# Side-chain changes in a nanobody modelled against a PRORP pentacotripeptide-repeat region

The target is the pentacotripeptide-repeat region of a PRORP domain-containing protein from malvids: MNVLLQAAPAYSNGVKPDVVTYTILMKALIRVDKFHKVPAVYEEMILSGCTPDRKARAMLRSALRYIKQAVKS

The starting binder is a 121-residue nanobody (VHH): QVQLVESGGGLVQAGGSLRLSCAASGFTSDDVLWWWYRQAPGKEREWVAAIFSGGGPTWYADSVKGRFTISRDNAKNTVYLQMNSLKPEDTAVYYCNVFILYDDDSHRRYWGQGTQVTVSA

Computed backbone of the complex, before any changes:
């Protein structure tokens, strides 16, 4: 069990998180500058059987771009 | 036309080491997430390690932290998984996966055929 999934509010009741739950978590991580955590959350969404939508893909792209820029500095 | 070929699996005693390779061809994007997954018999597929072609941190599942190291060859399109201190519970088929994001928000995900790793007690 991945630590990020265990922290998600919807997971605490045995109900599997849906796309909206993962999207909220990814957005929250981006808002607190934890971009490096976004790829694993995205992958956990896929493993849970959720199909990422365009918004989820955009957040992953944003996180990866931020990571790439930080490395170049 | 994208191809991923895993290699380096085999039979090893507990405590031993193996190095897996994933050689890729057929794509030119530099924005690629490389994942190592594994699936043991009767279990759900799980990711174990990841690396981004653009640099930055690596990612590890808690079950393999400190034992597995993912790396990428500077000569692009090959990724490695160094597996040390192997345990019987690491026995699985290991799959390479690439996730490619394009500038138009389109995406592709590709899987290799897998390489068997068996760790005997």
């Amino acid at each position: 069990m991945n630590v990020l999934l265990q922290a998600a509010p919807a997971y605490s009741n045995g109900v599997k998180p849906d796309v909206v739950t993962y999207t909220i978590l990814m957005k929250a991580l981006i808002r607190v500058d934890k971009f490096h955590k976004v790829p694993a959350v995205y992958e956990e969404m896929i493993l849970s059987g959720c199909t990422p939508d365009r918004k989820a893909r955009a957040m992953l792209r944003s996180a990866l771009r931020y990571i790439k820029q930080a490395v170049k500095s | 036309q994208v191809q991923l070929v895993e290699s380096g699996g085999g039979l090893v005693q507990a405590g031993g080491s193996l190095r897996l390779s994933c050689a890729a061809s057929g794509f030119t994007s530099d924005d690629v997430l490389w994942w190592w997954y594994r699936q043991a018999p009767g279990k759900e597929r799980e990711w174990v390690a990841a690396i981004f072609s653009g640099g930055g941190p690596t990612w590890y599942a808690d079950s393999v932290k400190g034992r597995f190291t993912i790396s990428r060859d500077n000569a692009k399109n090959t990724v490695y998984l160094q597996m040390n201190s192997l345990k019987p519970e690491d026995t699985a088929v290991y799959y390479c996966n690439v996730f490619i994001l394009y500038d138009d928000d389109s995406h592709r995900r590709y899987w290799g055929q897998g390489t068997q790793v068996t760790v005997s007690a």

The site is helical. The target's P39, Y42, L47, L60, L64 and I67 offer nonpolar surface, with acidic E43 and basic R57, R61 and K68 alongside. The nanobody meets it with all three CDR loops and part of its framework. Numbering is sequential along each chain, rather than by an antibody scheme.

All structures here are computer-generated, and their effects on binding are predicted, not measured. Each design makes one change to the running best, initially the starting nanobody, and is compared with it.

## R109L

R109L, in CDR3, is predicted to be damaging. The arginine forms a salt bridge with the target's E43, whereas the leucine design cannot be placed reliably on the target. Losing the partner for that negative charge is a likely cause.

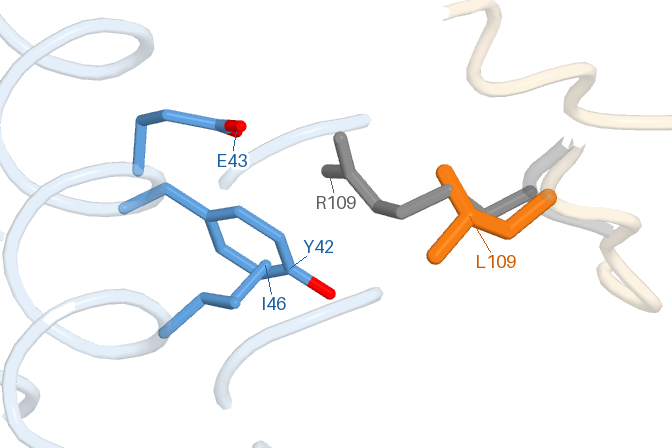
R109L near the target's Y42, E43 and I46, with the variant laid onto the earlier pose (old side chain gray, new orange, target residues blue). Here and below, any dashes link polar atoms that lie close in one sampled model; only those that persist from model to model count as bonds in the text.

## G56S

With G56S in CDR2, the nanobody is expected to be a much weaker binder. The glycine only grazes the target's I67 and V71, yet serine leaves the binding orientation uncertain. The loop may need a backbone shape that glycine adopts most easily.

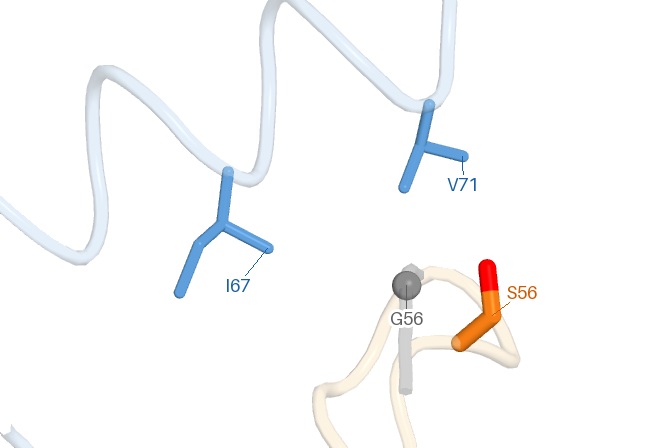
G56S beside the target's I67 and V71.

## F99G

The CDR3 change F99G is predicted to be advantageous and becomes the running best. Phenylalanine rests against the target's Y42 and L60, while glycine makes no lasting contact. Binder H107 now hydrogen-bonds to and lies against Y42, and binder F52 reaches the target's I67, although binder W47 and W59 lose some packing. The phenyl ring may have crowded its neighbours.

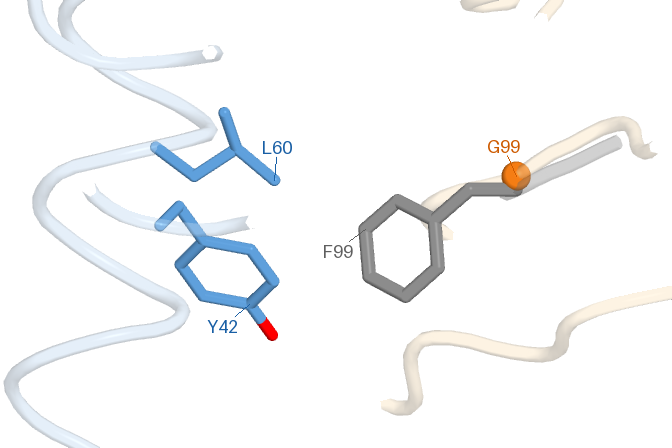
F99G with the target's Y42 and L60.

## F52L

A much weaker binder is expected from F52L, in CDR2. The phenylalanine covers the target's L64, I67 and the long side chain of K68, and with leucine no dependable complex emerges. Hydrophobicity alone seems insufficient to replace the flat ring.

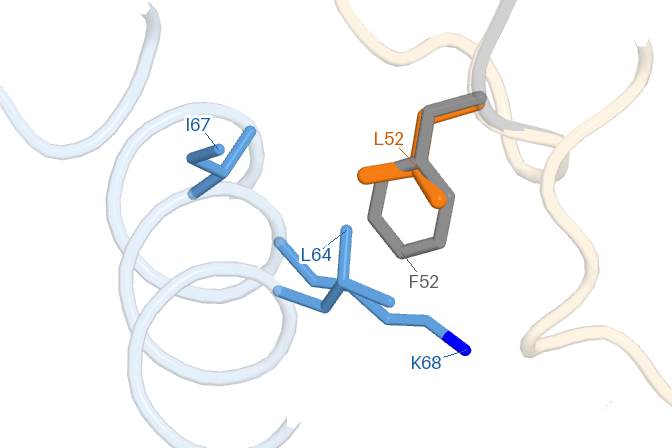
F52L facing the target's L64, I67 and K68.

## D105G

D105G, in CDR3, is predicted to be tolerated, with no clear gain, and is not kept. The salt bridge to the target's R61 disappears, but the backbone hydrogen bond to the target's R57 survives. The charge may be dispensable because other CDR3 residues also engage R61.

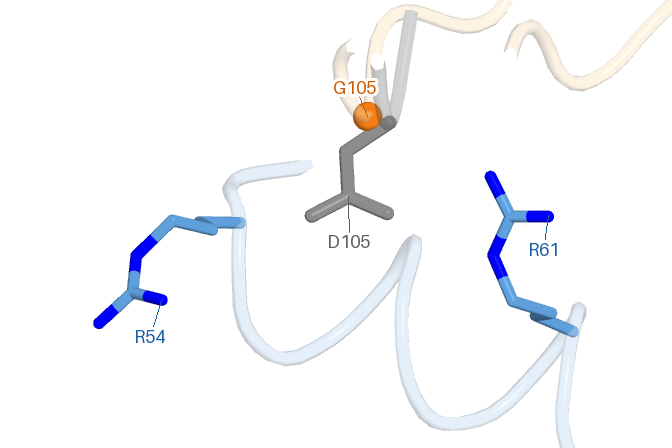
D105G with the target's R54 and R61.

## G56R

Placing arginine in CDR2 with G56R is expected to give a weaker binder. It leans on the target's V71, which glycine merely brushes, but the added contact brings no net benefit. Since the smaller serine fares worse, loss of glycine's flexibility is a more plausible cause than bulk alone.

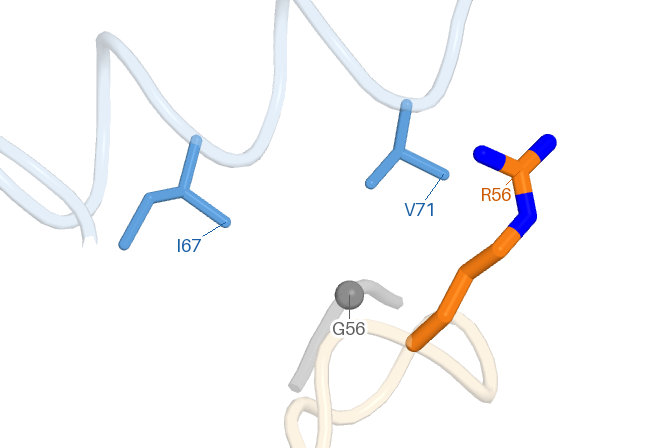
G56R beside the target's I67 and V71.

## D31N

In CDR1, D31N is predicted to be damaging. Aspartate lies against the target's K68 and forms a salt bridge with it; asparagine keeps only a faint contact with the target's L64. The two side chains are similar in shape, which points to the negative charge as the useful feature.

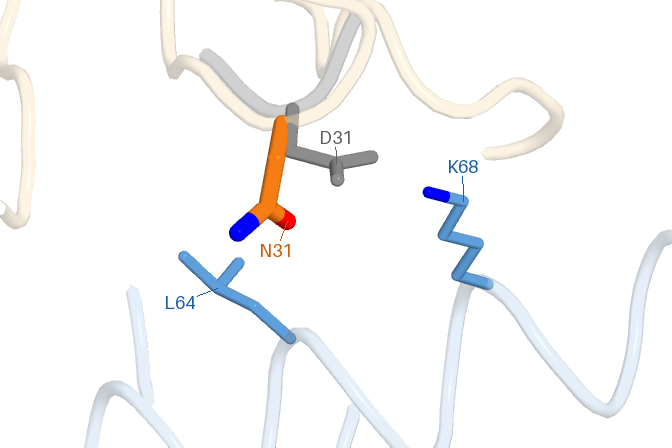
D31N with the target's L64 and K68.

## G99L

G99L is expected to yield a stronger binder and is carried forward. Leucine lightly touches the target's Y42 and L60, where glycine has no stable contact. Nearby, binder L101 gains the target's L64 and binder H107 hydrogen-bonds to the backbone of the target's R57, though binder L33 and H107 give up some packing. Leucine may fill the space under CDR3 without the crowding inferred for phenylalanine.

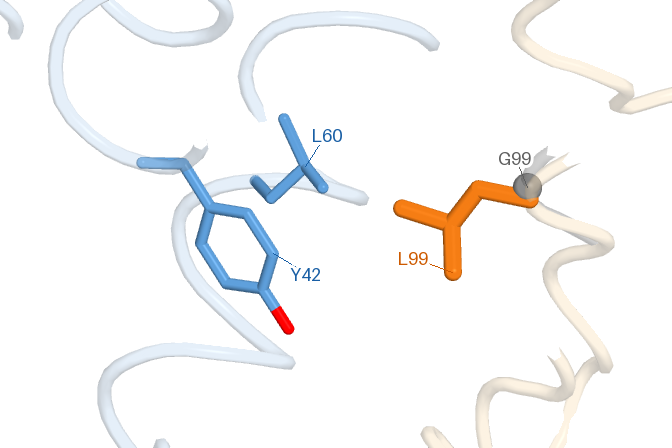
G99L with the target's Y42 and L60.

## W35S

The CDR1 change W35S is predicted to be damaging. Tryptophan sits against the target's P39 and E43, whereas serine scarcely reaches E43, and binder Y37 also loses its packing there. New contacts elsewhere apparently do not make up for the gap left by the large ring.

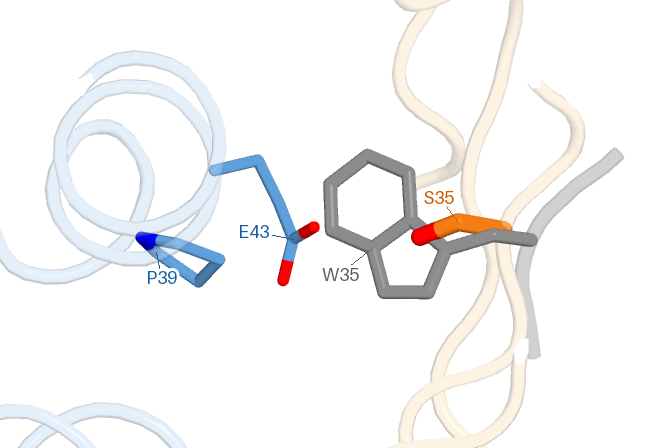
W35S near the target's P39 and E43.

## F52W

F52W is predicted to be severely damaging. In the running best, this CDR2 phenylalanine lies across the target's L64 and K68; with tryptophan, the modelled arrangement becomes unreliable. Together with the leucine result, this suggests a space closely matched to a phenyl ring.

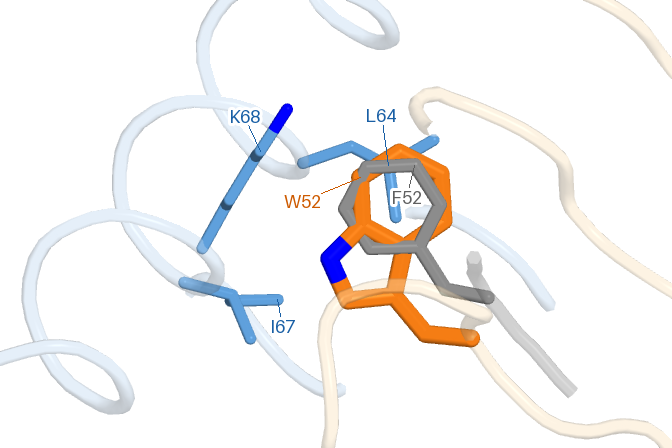
F52W facing the target's L64, I67 and K68.

## H107Q

The design carrying H107Q, in CDR3, is expected to be a stronger binder and becomes the running best. Glutamine keeps histidine's hydrogen bond to the target's Y42 and its packing against R57, but gives up the target's L60 and the bond to the R57 backbone. Meanwhile, binder L33 gains the target's L60 and L64, and binder D31 adds a salt bridge to the target's R61. The flexible amide may let CDR1 settle closer.

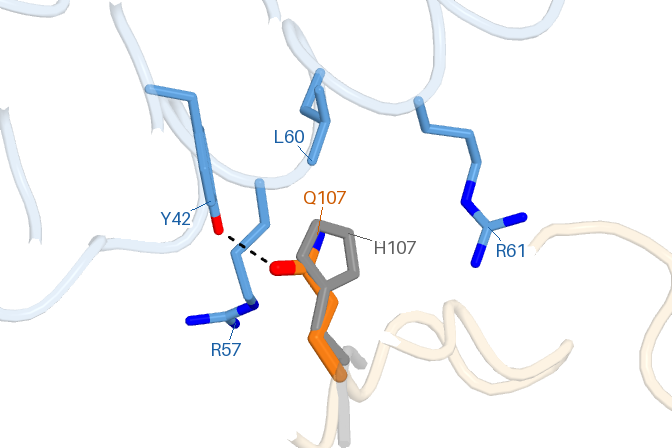
H107Q among the target's Y42, R57, L60 and R61.

## G54F

G54F, in CDR2, is expected to make a far weaker binder. Glycine skims the target's K68 and V71, but phenylalanine finds no consistent partner. Binder F52 and W59 both lose the target's I67, and binder L33 loses the target's L60, suggesting that the change displaces the loop.

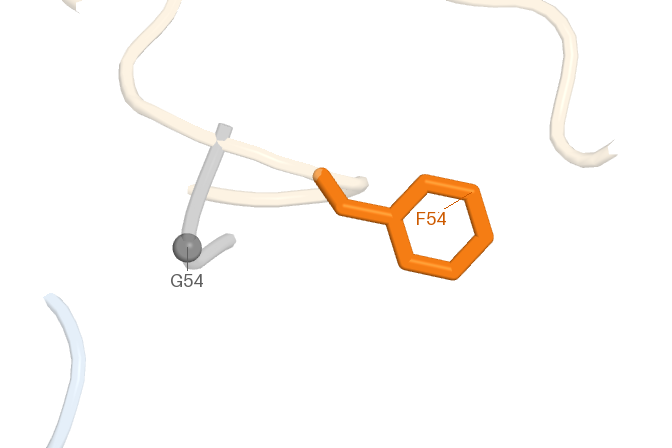
G54F with the old binder laid onto the new pose and no target residue close enough to draw.

## G54D

The prediction for G54D is that it is damaging. Unlike glycine, aspartate stays clear of the target, despite the opposite charge on the target's K68. Binder S53 gains a hydrogen bond to that lysine, but binder L33 and F52 again lose the target's L60 and I67, respectively. The new bond apparently cannot offset the poorer packing.

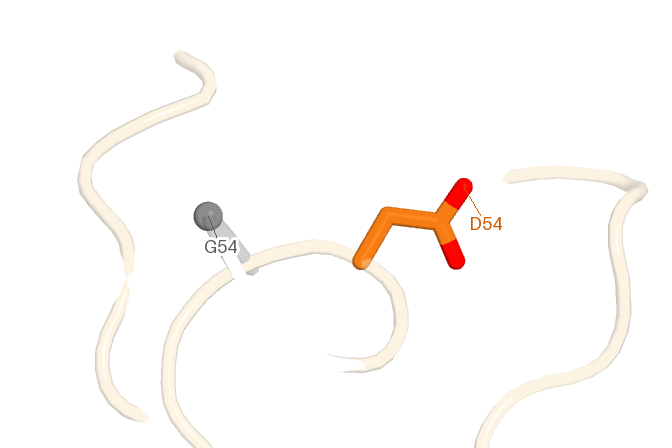
G54D with the old binder laid onto the new pose and no target residue in range.

## W35H

A weaker binder is expected with W35H, in CDR1. Histidine keeps tryptophan's packing against the target's E43 and adds a hydrogen bond to it. However, binder D31 loses its bridge to the target's R61, and binder D105 its bond to the target's R57. As with serine, a smaller side chain may support the interface less well.

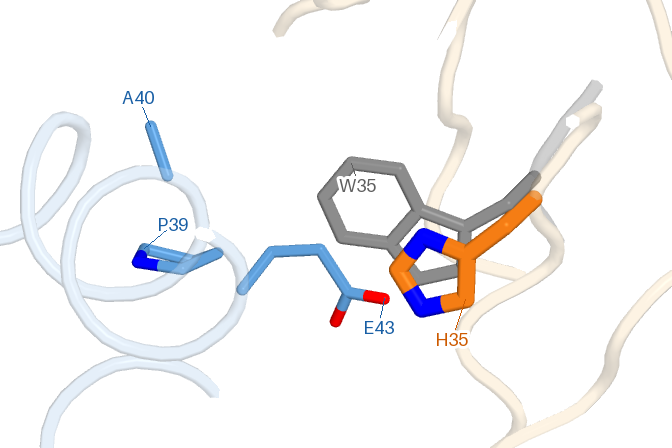
W35H near the target's P39, A40 and E43.

## L33Y

L33Y, in CDR1, is predicted to be highly damaging. Leucine nestles among the target's P39, L60 and L64, and the tyrosine design has no trustworthy placement. A longer, rigid side chain with a polar tip probably fits this nonpolar patch poorly.

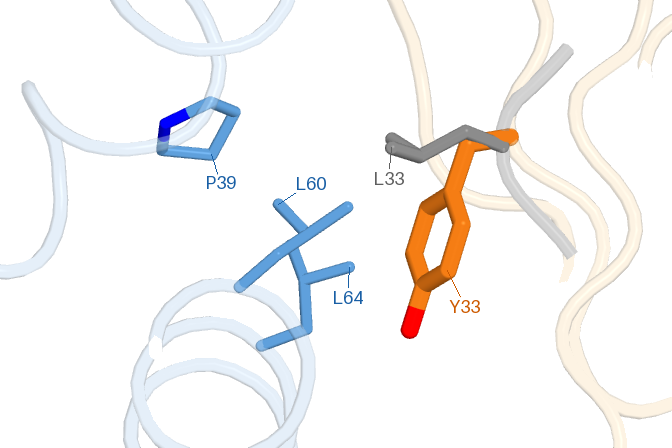
L33Y among the target's P39, L60 and L64.

## G54I

With G54I, the nanobody is expected to be a much weaker binder. Isoleucine loses glycine's light contacts and makes no steady ones of its own. As with phenylalanine, binder L33 parts from the target's L60, and binder F52 and W59 from the target's I67. Hydrophobic bulk seems especially disruptive in this part of CDR2.

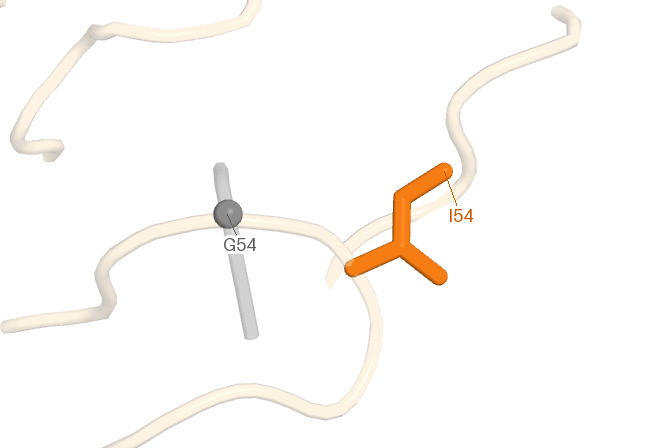
G54I with the old binder laid onto the new pose and no target residue near enough to show.

## G54S

G54S is predicted to be damaging. Serine makes no persistent contact in place of glycine's slight ones. Binder D30 and S53 engage the target's K68, but binder D31 loses both salt bridges and binder L33 loses the target's L60. That so small a side chain has a cost suggests the loop depends on glycine itself.

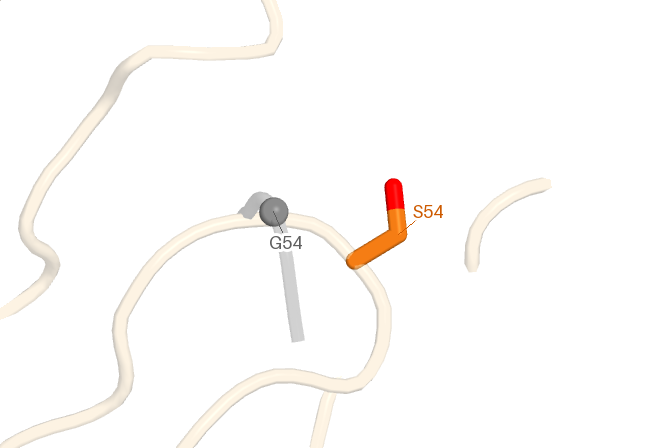
G54S with the old binder laid onto the new pose and no target residue within drawing range.

## S106T

The CDR3 change S106T is predicted to be tolerated, leaving the running best as it is. Serine and threonine each make only glancing contact with the target's R61, so the extra methyl group probably has little to act on.

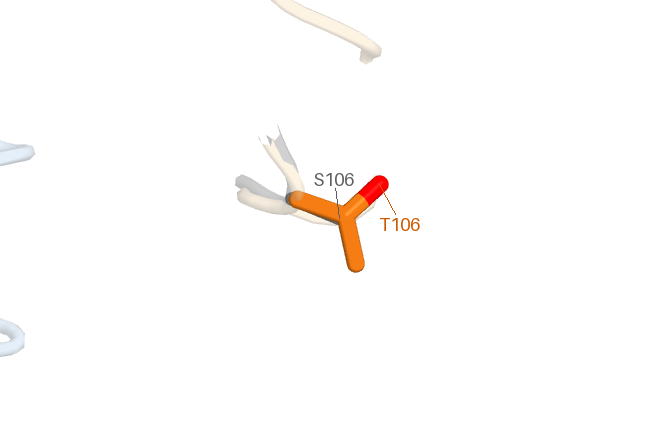
S106T, with no target residue close enough to draw.

## Q107Y

Q107Y is expected to produce a far weaker binder. Tyrosine trades glutamine's hydrogen bond to the target's Y42 for bonds to R57 and R61, and spreads over these arginines and L60. Binder D31 loses its bridge to R61, and binder D105 its backbone bond to R57. Despite its many contacts, the large ring may push its neighbours out of place.

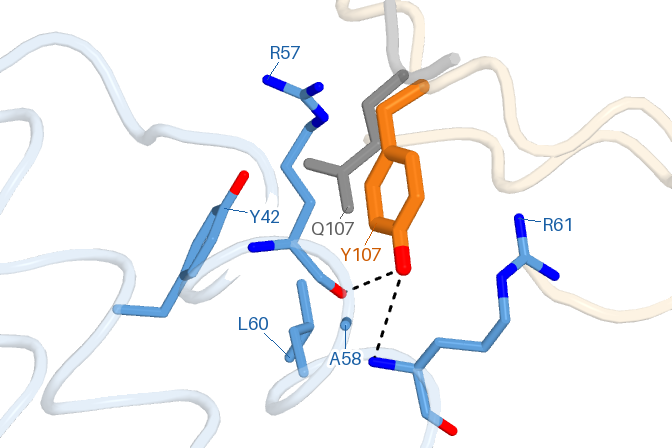
Q107Y among the target's Y42, R57, A58, L60 and R61.

## The F99L/H107Q design and what the target favors

The best design overall carries F99L/H107Q. It is expected to be a much stronger binder than the starting nanobody, and its interface is modelled with confidence.

Its sequence is: QVQLVESGGGLVQAGGSLRLSCAASGFTSDDVLWWWYRQAPGKEREWVAAIFSGGGPTWYADSVKGRFTISRDNAKNTVYLQMNSLKPEDTAVYYCNVLILYDDDSQRRYWGQGTQVTVSA

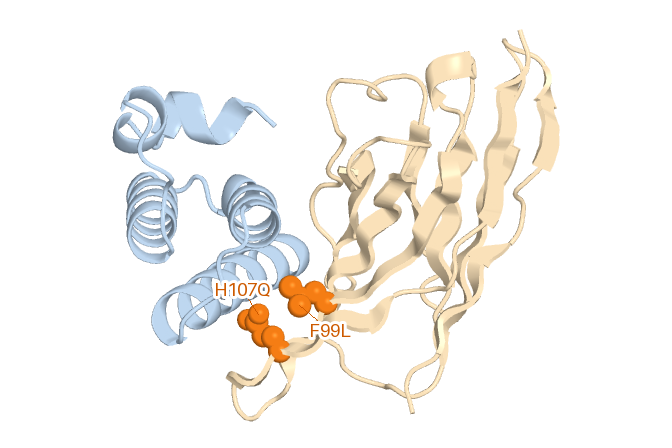
The final complex, with the target pale blue, the binder pale orange and the side chains that differ from the start as orange spheres.

The predictions favor closely fitted nonpolar side chains over the target's P39, L60, L64 and I67: leucine at binder position 33 and phenylalanine at 52, supported in the model by the untested binder W59 and L101. Against the target's Y42, they prefer leucine at 99 to phenylalanine or glycine, and glutamine at 107 to histidine or tyrosine.

Around the target's E43, they favor the large tryptophan at binder position 35 and a positive charge at 109, with binder Y37 supplying a hydrogen bond. The target's K68 and R61 are best met by an acidic residue at binder position 31, whereas the charge at 105 appears optional and 106 accepts serine or threonine.

The predictions argue against replacing the CDR2 glycines at 54 and 56, removing the charges at 31 and 109, shrinking 35 or 52, and putting larger rings at 33, 52 or 107. They favor side chains that preserve their neighbours' contacts over those that simply make more of their own.